Side-chain replacements in a minibinder against a Methylobacter helix-turn-helix protein

The target is a DNA-binding, helix-turn-helix domain-containing protein from Methylobacter sp. S3L5C.

Target sequence: MKSIETYIEEVKKKLKLATYAQTMQHLGMPRQAWTKIQKGQGVSAKNAIRIASALNIDPAEVLAVSMALQAENNETRNLWLRIAKDYETDHEEAI

Starting binder sequence: SSEEKLEREEERDREIFRRLMQNGDVNDDDFRLFVRVLFRRVKRHLKREVKKAKGSKKEGKIIKEALKALEKAEEYYEKAGDQLNKNADDD

Co-folded model of the target and the binder:
Amino acid sequence: MKSIETYIEEVKKKLKLATYAQTMQHLGMPRQAWTKIQKGQGVSAKNAIRIASALNIDPAEVLAVSMALQAENNETRNLWLRIAKDYETDHEEAI
Amino acid sequence: SSEEKLEREEERDREIFRRLMQNGDVNDDDFRLFVRVLFRRVKRHLKREVKKAKGSKKEGKIIKEALKALEKAEEYYEKAGDQLNKNADDD
Repeated sequence: MKSIETYIEEVKKKLKLATYAQTMQHLGMPRQAWTKIQKGQGVSAKNAIRIASALNIDPAEVLAVSMALQAENNETRNLWLRIAKDYETDHEEAI
Repeated sequence: SSEEKLEREEERDREIFRRLMQNGDVNDDDFRLFVRVLFRRVKRHLKREVKKAKGSKKEGKIIKEALKALEKAEEYYEKAGDQLNKNADDD
């Protein structure tokens, strides 16, 4: 399942940062959030925007993935993942 | 049609994001606009999905549950400003 961890890994790679702590600091997120993200937790809409801005992608994609991770059941989770795919674009359509 | 109107509103909201993200100086009020427009965009998407799900009570219930969860996330943001909801950045 796509997760916020995947996006954070992409930010670290894109910015060539040495540690996830530096990556979280760059995003303005607390270091403690990284541990929770590795456990599959979502993020606020504010931090979905920050992550999306760093990756130059639609923040609606990141928010939808975050909502999928918070879903109470598989049906709602799968709906959110489908919605996230509707916002996925190649690089020429990114924000 | 109402579907054409929703498409135009979505394109307008995407343009708002482009203009604000291209601005190098984003203050707190602009950032709050980003967040509100983001919730508006995703809510509009879910409401469109409700209309598409007419004739399926089960799918309609799932989409309305997702909309309720999104509205709760928006409520937490509006009440707390920058405070975290039930996410990794909550504490």

All structures and binding effects described here are computed, not measured.

Trial 1. Introduced into the starting binder, which serves as the parent sequence, I62T gives a predicted affinity that is conserved. Ile62, in the binder's third helix, rests against Glu75 and Leu79 of the target. Threonine keeps these contacts and also meets the target's Thr76. Both side chains branch at the beta carbon, so the smaller, more polar one can probably cover this partly polar surface about as well. The replacement is not carried forward.

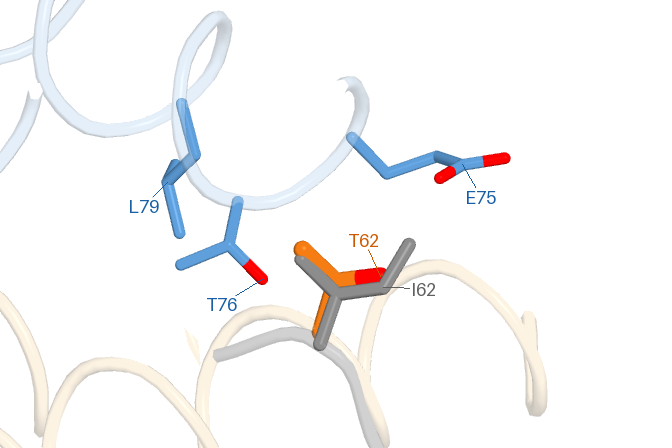
The I62T replacement beside target residues Glu75, Thr76 and Leu79, with the old side chain in gray, the new one in orange and the target's residues in blue. These views use one predicted model apiece and draw its polar contacts as dashes; some don't hold up in repeat predictions, and the text doesn't count them.

Trial 2. With A88Y, predicted binding holds steady. Ala88, in the binder's C-terminal loop, lies against the target's Ala33, Lys36 and Ile37 and forms a backbone hydrogen bond with its Gly42. Tyrosine gives these up and settles against the target's Val43, Ser44 and Gln70. Such an even exchange suggests a loop with no strongly preferred resting place. The parent sequence is kept.

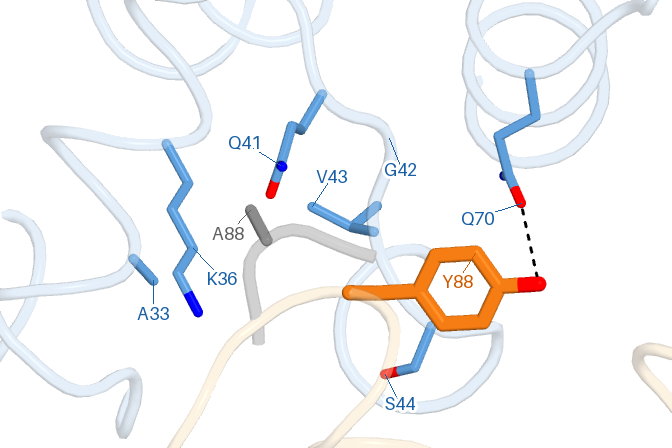
A88Y with target residues Ala33, Lys36, Gly42, Val43, Ser44 and Gln70.

Trial 3. For variant A88M, predicted target affinity is similar to that of the parent sequence. Methionine loses the contacts of alanine and finds no lasting ones of its own, while the hydrogen bond from the binder's Glu65 to the target's Thr76 also disappears. Since position 88 can leave the target without evident cost, it probably contributes little. Ala88 stays.

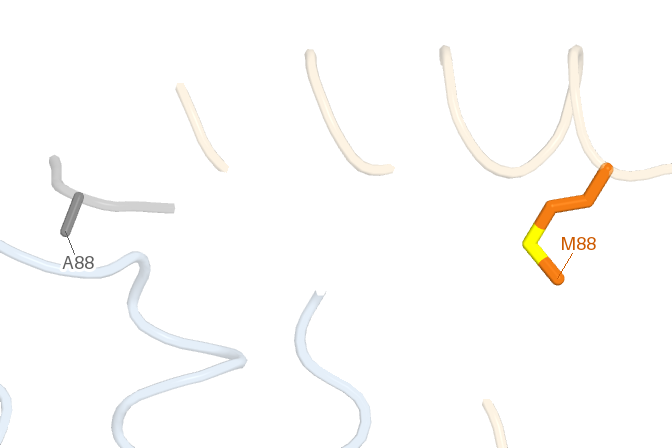
A88M, with the old binder laid onto the new pose and no target residue near enough to draw.

Trial 4. The prediction for E65Q is that it does essentially nothing to binding. Glu65, in the binder's third helix, hydrogen-bonds to Asn73 and Thr76 of the target, and glutamine does the same. An amide can pair with these neutral polar groups much as a carboxylate does, so the negative charge appears unnecessary. The parent sequence is unchanged.

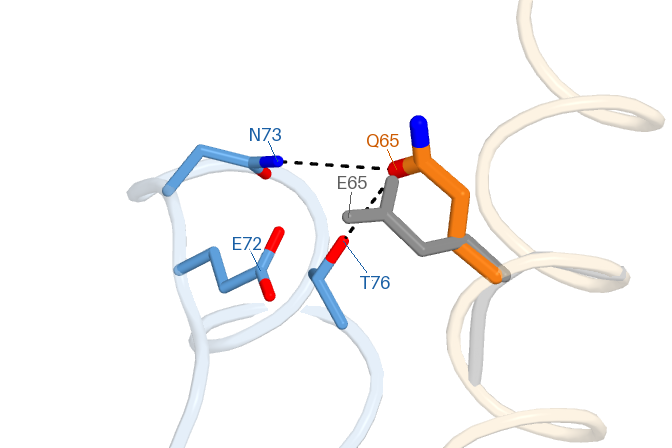
E65Q with target residues Glu72, Asn73 and Thr76.

Trial 5. Engineered into the parent sequence, K86D is predicted to preserve binding to the target. Lys86, in the binder's C-terminal loop, has no persistent partner, and aspartate only grazes the target's Lys46. Opposite charges can attract, but a glancing encounter on a presumably mobile loop is likely to be worth little. The replacement is set aside.

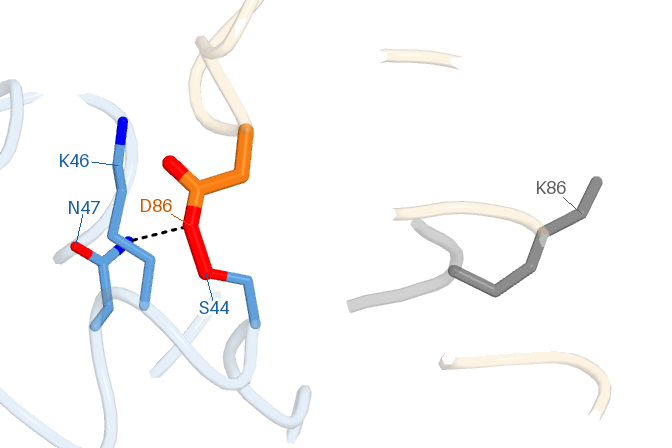
K86D near target residues Ser44, Lys46 and Asn47, with the old binder laid onto the new pose.

Trial 6. Introduced into the binder, E65R leaves the modelled affinity about where it was. Arginine gives up the hydrogen bonds to the target's Asn73 and Thr76 and merely brushes Asn73. Elsewhere, the binder's Phe34 comes against the target's Pro59. Tolerance of a charge reversal suggests that the original bonds add little, perhaps because water satisfies these groups equally well. Glu65 is retained.

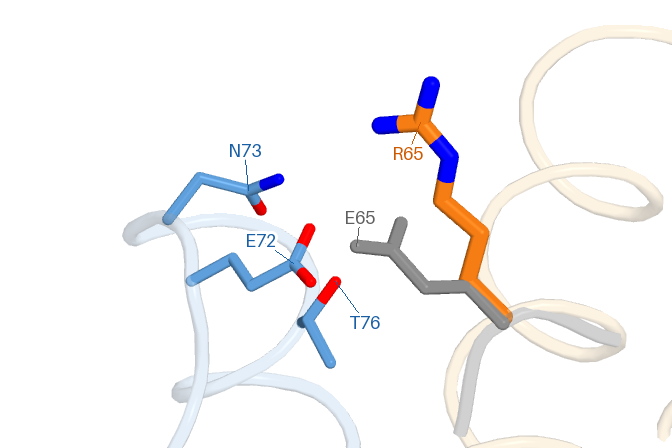
E65R with target residues Glu72, Asn73 and Thr76.

Trial 7. With H45W, predicted binding weakens. His45, in the binder's second helix, lies against the target's Ile83, Asp86 and Tyr87 and hydrogen-bonds to the latter two. Tryptophan keeps the packing, extends it to the target's Leu79 and retains the bond to Asp86, but loses the bond to Tyr87. The binder's Glu49 also ceases to sit near the like-charged Asp86. These mixed changes do not settle the cause, although the bulky indole may suit this partly polar site less well than the compact imidazole. The parent sequence keeps His45.

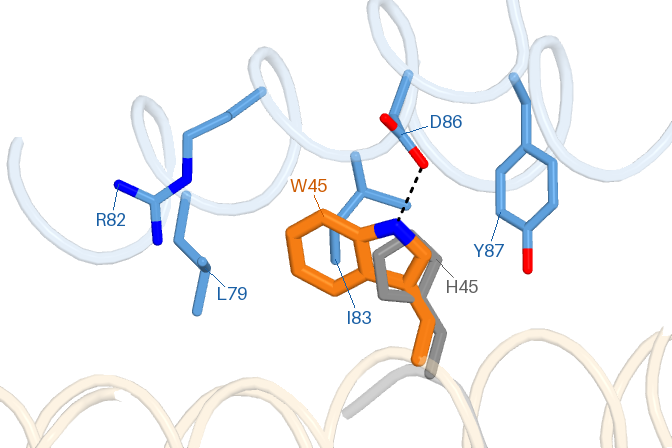
H45W among target residues Leu79, Arg82, Ile83, Asp86 and Tyr87.

Trial 8. Variant E65D has a predicted target affinity similar to that of the parent sequence. Aspartate, a methylene shorter than glutamate, no longer holds the target's Asn73 or Thr76, while the binder's Leu70 gains contact with the target's Met67. Glutamate, glutamine, arginine and aspartate thus perform alike at position 65, which implies that its hydrogen bonds are dispensable. The replacement is not adopted.

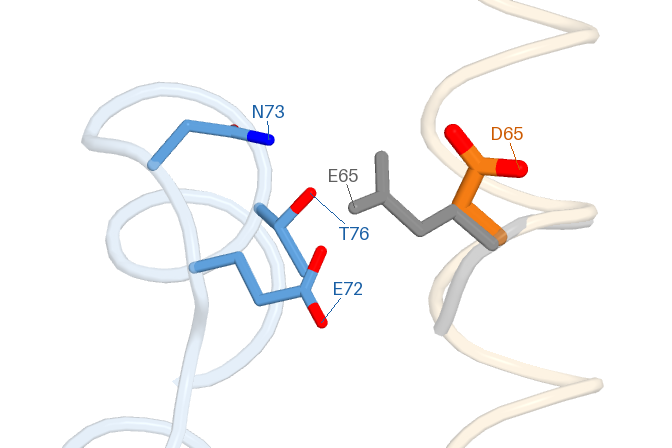
E65D with target residues Glu72, Asn73 and Thr76.

Trial 9. The prediction for L46A is that it greatly reduces binding. Leu46, in the binder's second helix, nestles against the target's Trp80 and Ile83, and alanine is too short to keep hold of either. The binder's Leu70 gains the target's Met67 and its Glu65 loses the bond to Thr76, but both changes have already occurred without penalty. The likely cause is therefore the gap left against a hydrophobic surface that leucine covers well. Leu46 remains.

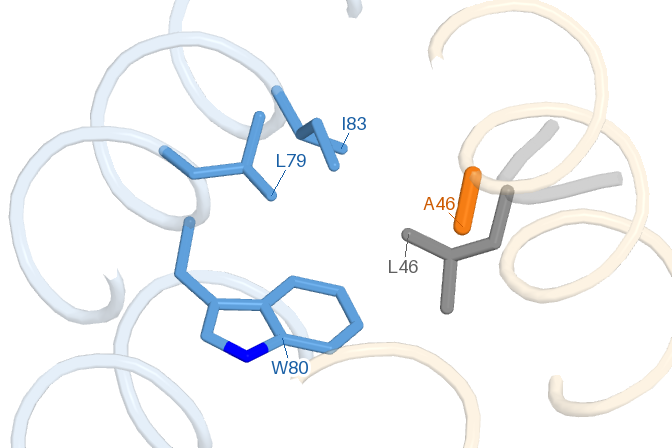
L46A with target residues Leu79, Trp80 and Ile83.

Trial 10. Engineered into the parent sequence, F34N is predicted to tighten binding to the target. Phe34, in the binder's second helix, only skims the target's Ile49, whereas asparagine sits firmly against it. The smaller side chain may allow a closer approach, and it removes a hydrophobic ring that gains little cover from the target. The binder's His45 loses its hydrogen bond to the target's Tyr87, so that bond appears nonessential and may not explain the result with H45W. The F34N variant becomes the parent sequence.

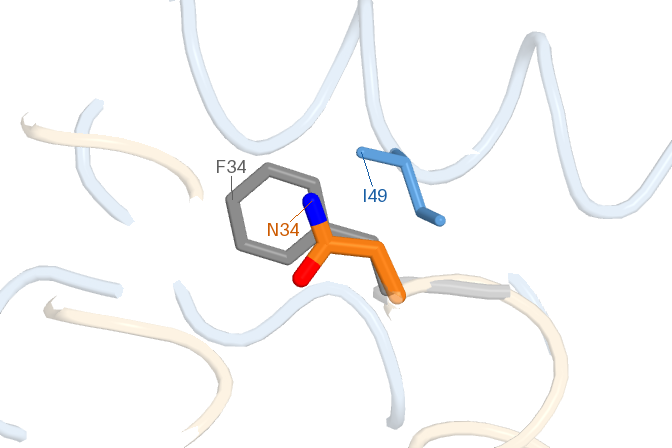
F34N beside target residue Ile49.

Trial 11. Introduced into this new parent, M21A gives a predicted affinity that is compromised. Met21, in the binder's first helix, now leans on the target's Ile49, while alanine meets Ser53 instead and the binder moves on the target. The binder's His45 regains its bond to Tyr87 but loses contact with Ile83, and the binder's Asn87 no longer lies against the target's Gly42 and Val43. Nonpolar bulk at position 21 may help to seat the binder, although the movement makes the loss hard to assign to any single contact. Met21 is kept.

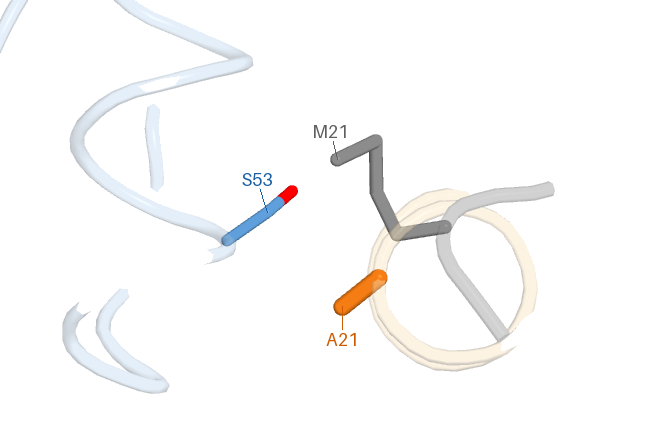
M21A near target residue Ser53, with the old binder laid onto the new pose.

Trial 12. With F17Q, predicted binding improves. Phe17, in the binder's first helix, contacts the target's Ile49 and Pro59. Glutamine keeps only Pro59, but the binder's Met21, one helical turn along, gains the target's Ala52 and Pro59. A plausible reading is that the slimmer, more flexible side chain makes room for methionine to lie closer along the target. F17Q joins F34N in the parent sequence.

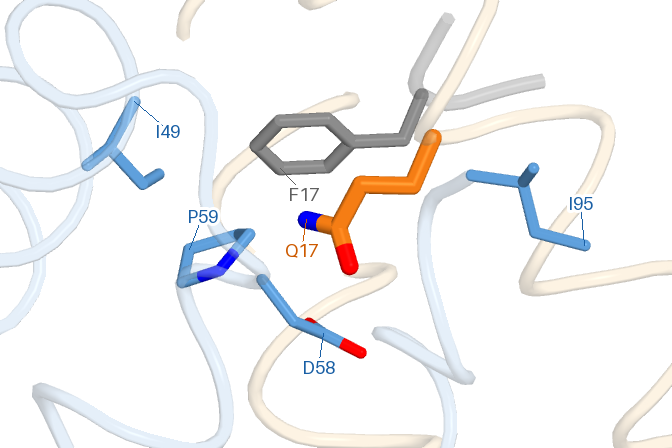
F17Q with target residues Ile49, Asp58 and Pro59.

Trial 13. For variant K47R, predicted target affinity is similar to that of the parent sequence. Position 47 lies in the binder's second helix, next to Leu46, yet neither lysine nor arginine engages the target in any lasting way. Little effect is expected from exchanging positive side chains outside the interface. Lys47 stays.

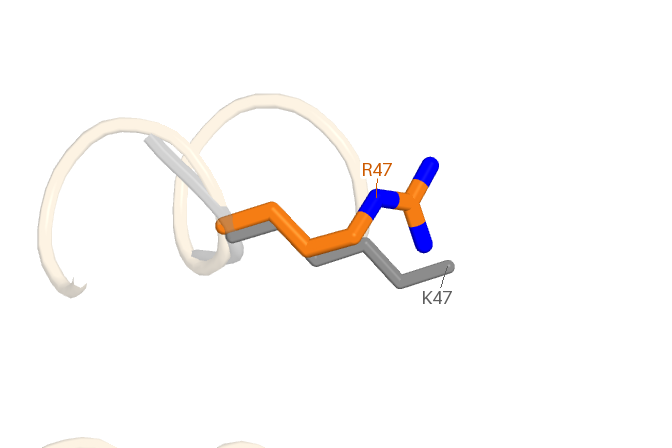
K47R, with no target residue within drawing range.

Trial 14. The prediction for M21I is that it makes no appreciable difference to binding. The binder's Met21 now spans the target's Ile49, Ala52, Ser53 and Pro59. Isoleucine just brushes Ser53, and the binder's Gln17 loses Pro59 as well. The contacts do not explain why this costs so little, and they cast doubt on methionine's closer packing as the source of the gain from F17Q. Taken with M21A, tested in an earlier parent, the result suggests that side-chain bulk matters more here than particular contacts. The parent sequence is unchanged.

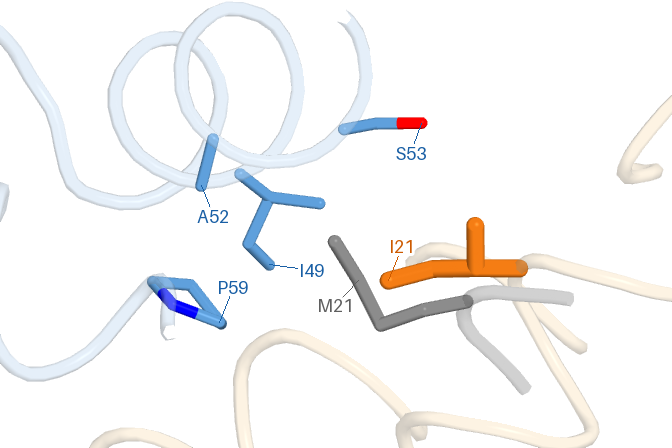
M21I with target residues Ile49, Ala52, Ser53 and Pro59.

Trial 15. Engineered into the present parent sequence, I62T is predicted to preserve binding to the target. In this background isoleucine and threonine both lie against the target's Glu75, Thr76 and Leu79. The agreement with trial 1 supports the inference that either branched side chain serves at this position. Ile62 is retained.

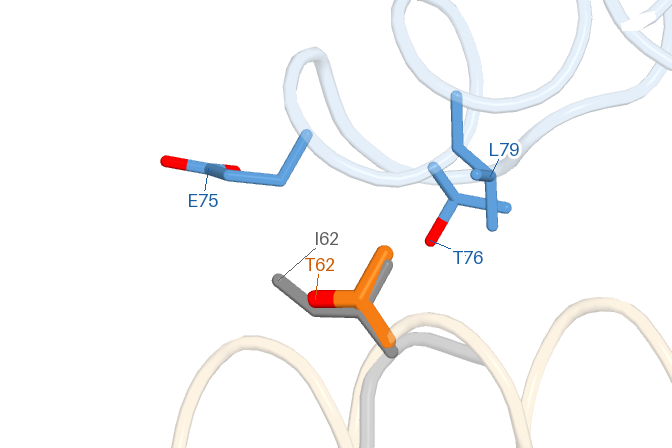
I62T in the binder carrying F17Q and F34N, with target residues Glu75, Thr76 and Leu79.

Trial 16. Introduced into the binder, L38F gives a predicted affinity that is severely compromised. Leu38, in the binder's second helix, fits among the target's Ile49, Pro59, Ala60 and Leu63. Phenylalanine keeps these neighbors and also reaches the target's Ala45, but the binder's Asn34 loses Ile49 and its Val42 loses Ala60. These residues lie one turn to either side of position 38, which suggests that the ring overfills the hydrophobic hollow and props the helix away from the target. The replacement is discarded.

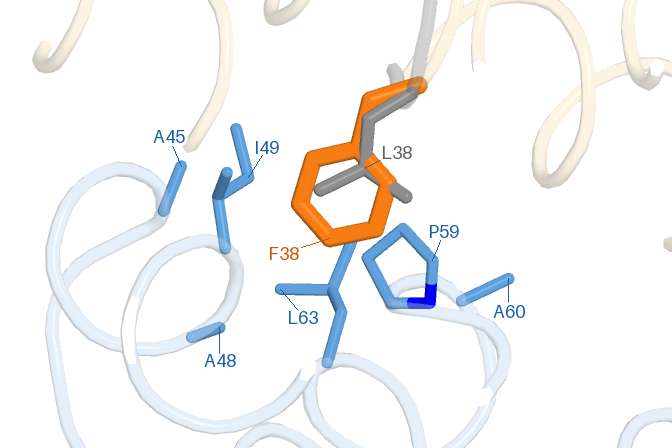
L38F among target residues Ala45, Ile49, Pro59, Ala60 and Leu63.

The best design overall is the parent sequence established in trial 12, carrying F17Q and F34N. Its predicted binding is far better than that of the starting binder, and its interface is modelled with confidence.

Final binder sequence: SSEEKLEREEERDREIQRRLMQNGDVNDDDFRLNVRVLFRRVKRHLKREVKKAKGSKKEGKIIKEALKALEKAEEYYEKAGDQLNKNADDD

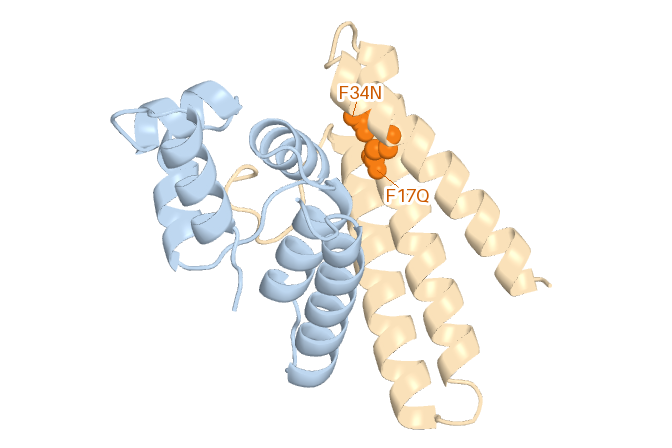
The whole final complex, with the target in pale blue, the binder in pale orange and the side chains changed by F17Q and F34N as orange spheres.

Against this target, the predictions favor a binder helix that lays well-fitted hydrophobic side chains across two patches. The binder's Leu38 occupies the patch formed by the target's Ile49, Pro59, Ala60 and Leu63, with Phe31, Val35 and Phe39 alongside. The binder's Leu46 covers the other, at the target's Trp80 and Ile83, aided by Val42 and by Ala66 and Leu70 of the third helix. Leucine is favored at both 38 and 46, since enlarging the first to phenylalanine or trimming the second to alanine carries a large predicted penalty. The supporting residues were not varied, nor were the modelled salt bridges from the binder's Arg41 to the target's Asp58 and from its Glu49 and Glu59 to the target's Arg82.

Around these patches, the predictions favor glutamine at binder position 17 and asparagine at 34 over phenylalanine, histidine over tryptophan at 45, and a sizeable nonpolar residue such as methionine or isoleucine over alanine at 21. Binder positions 47, 62, 65, 86 and 88 tolerate every replacement tried but gain from none. Above all, the predictions favor preserving the fit of the two leucines and avoiding large aromatic rings at positions 17, 34, 38 and 45, even where a ring touches more of the target.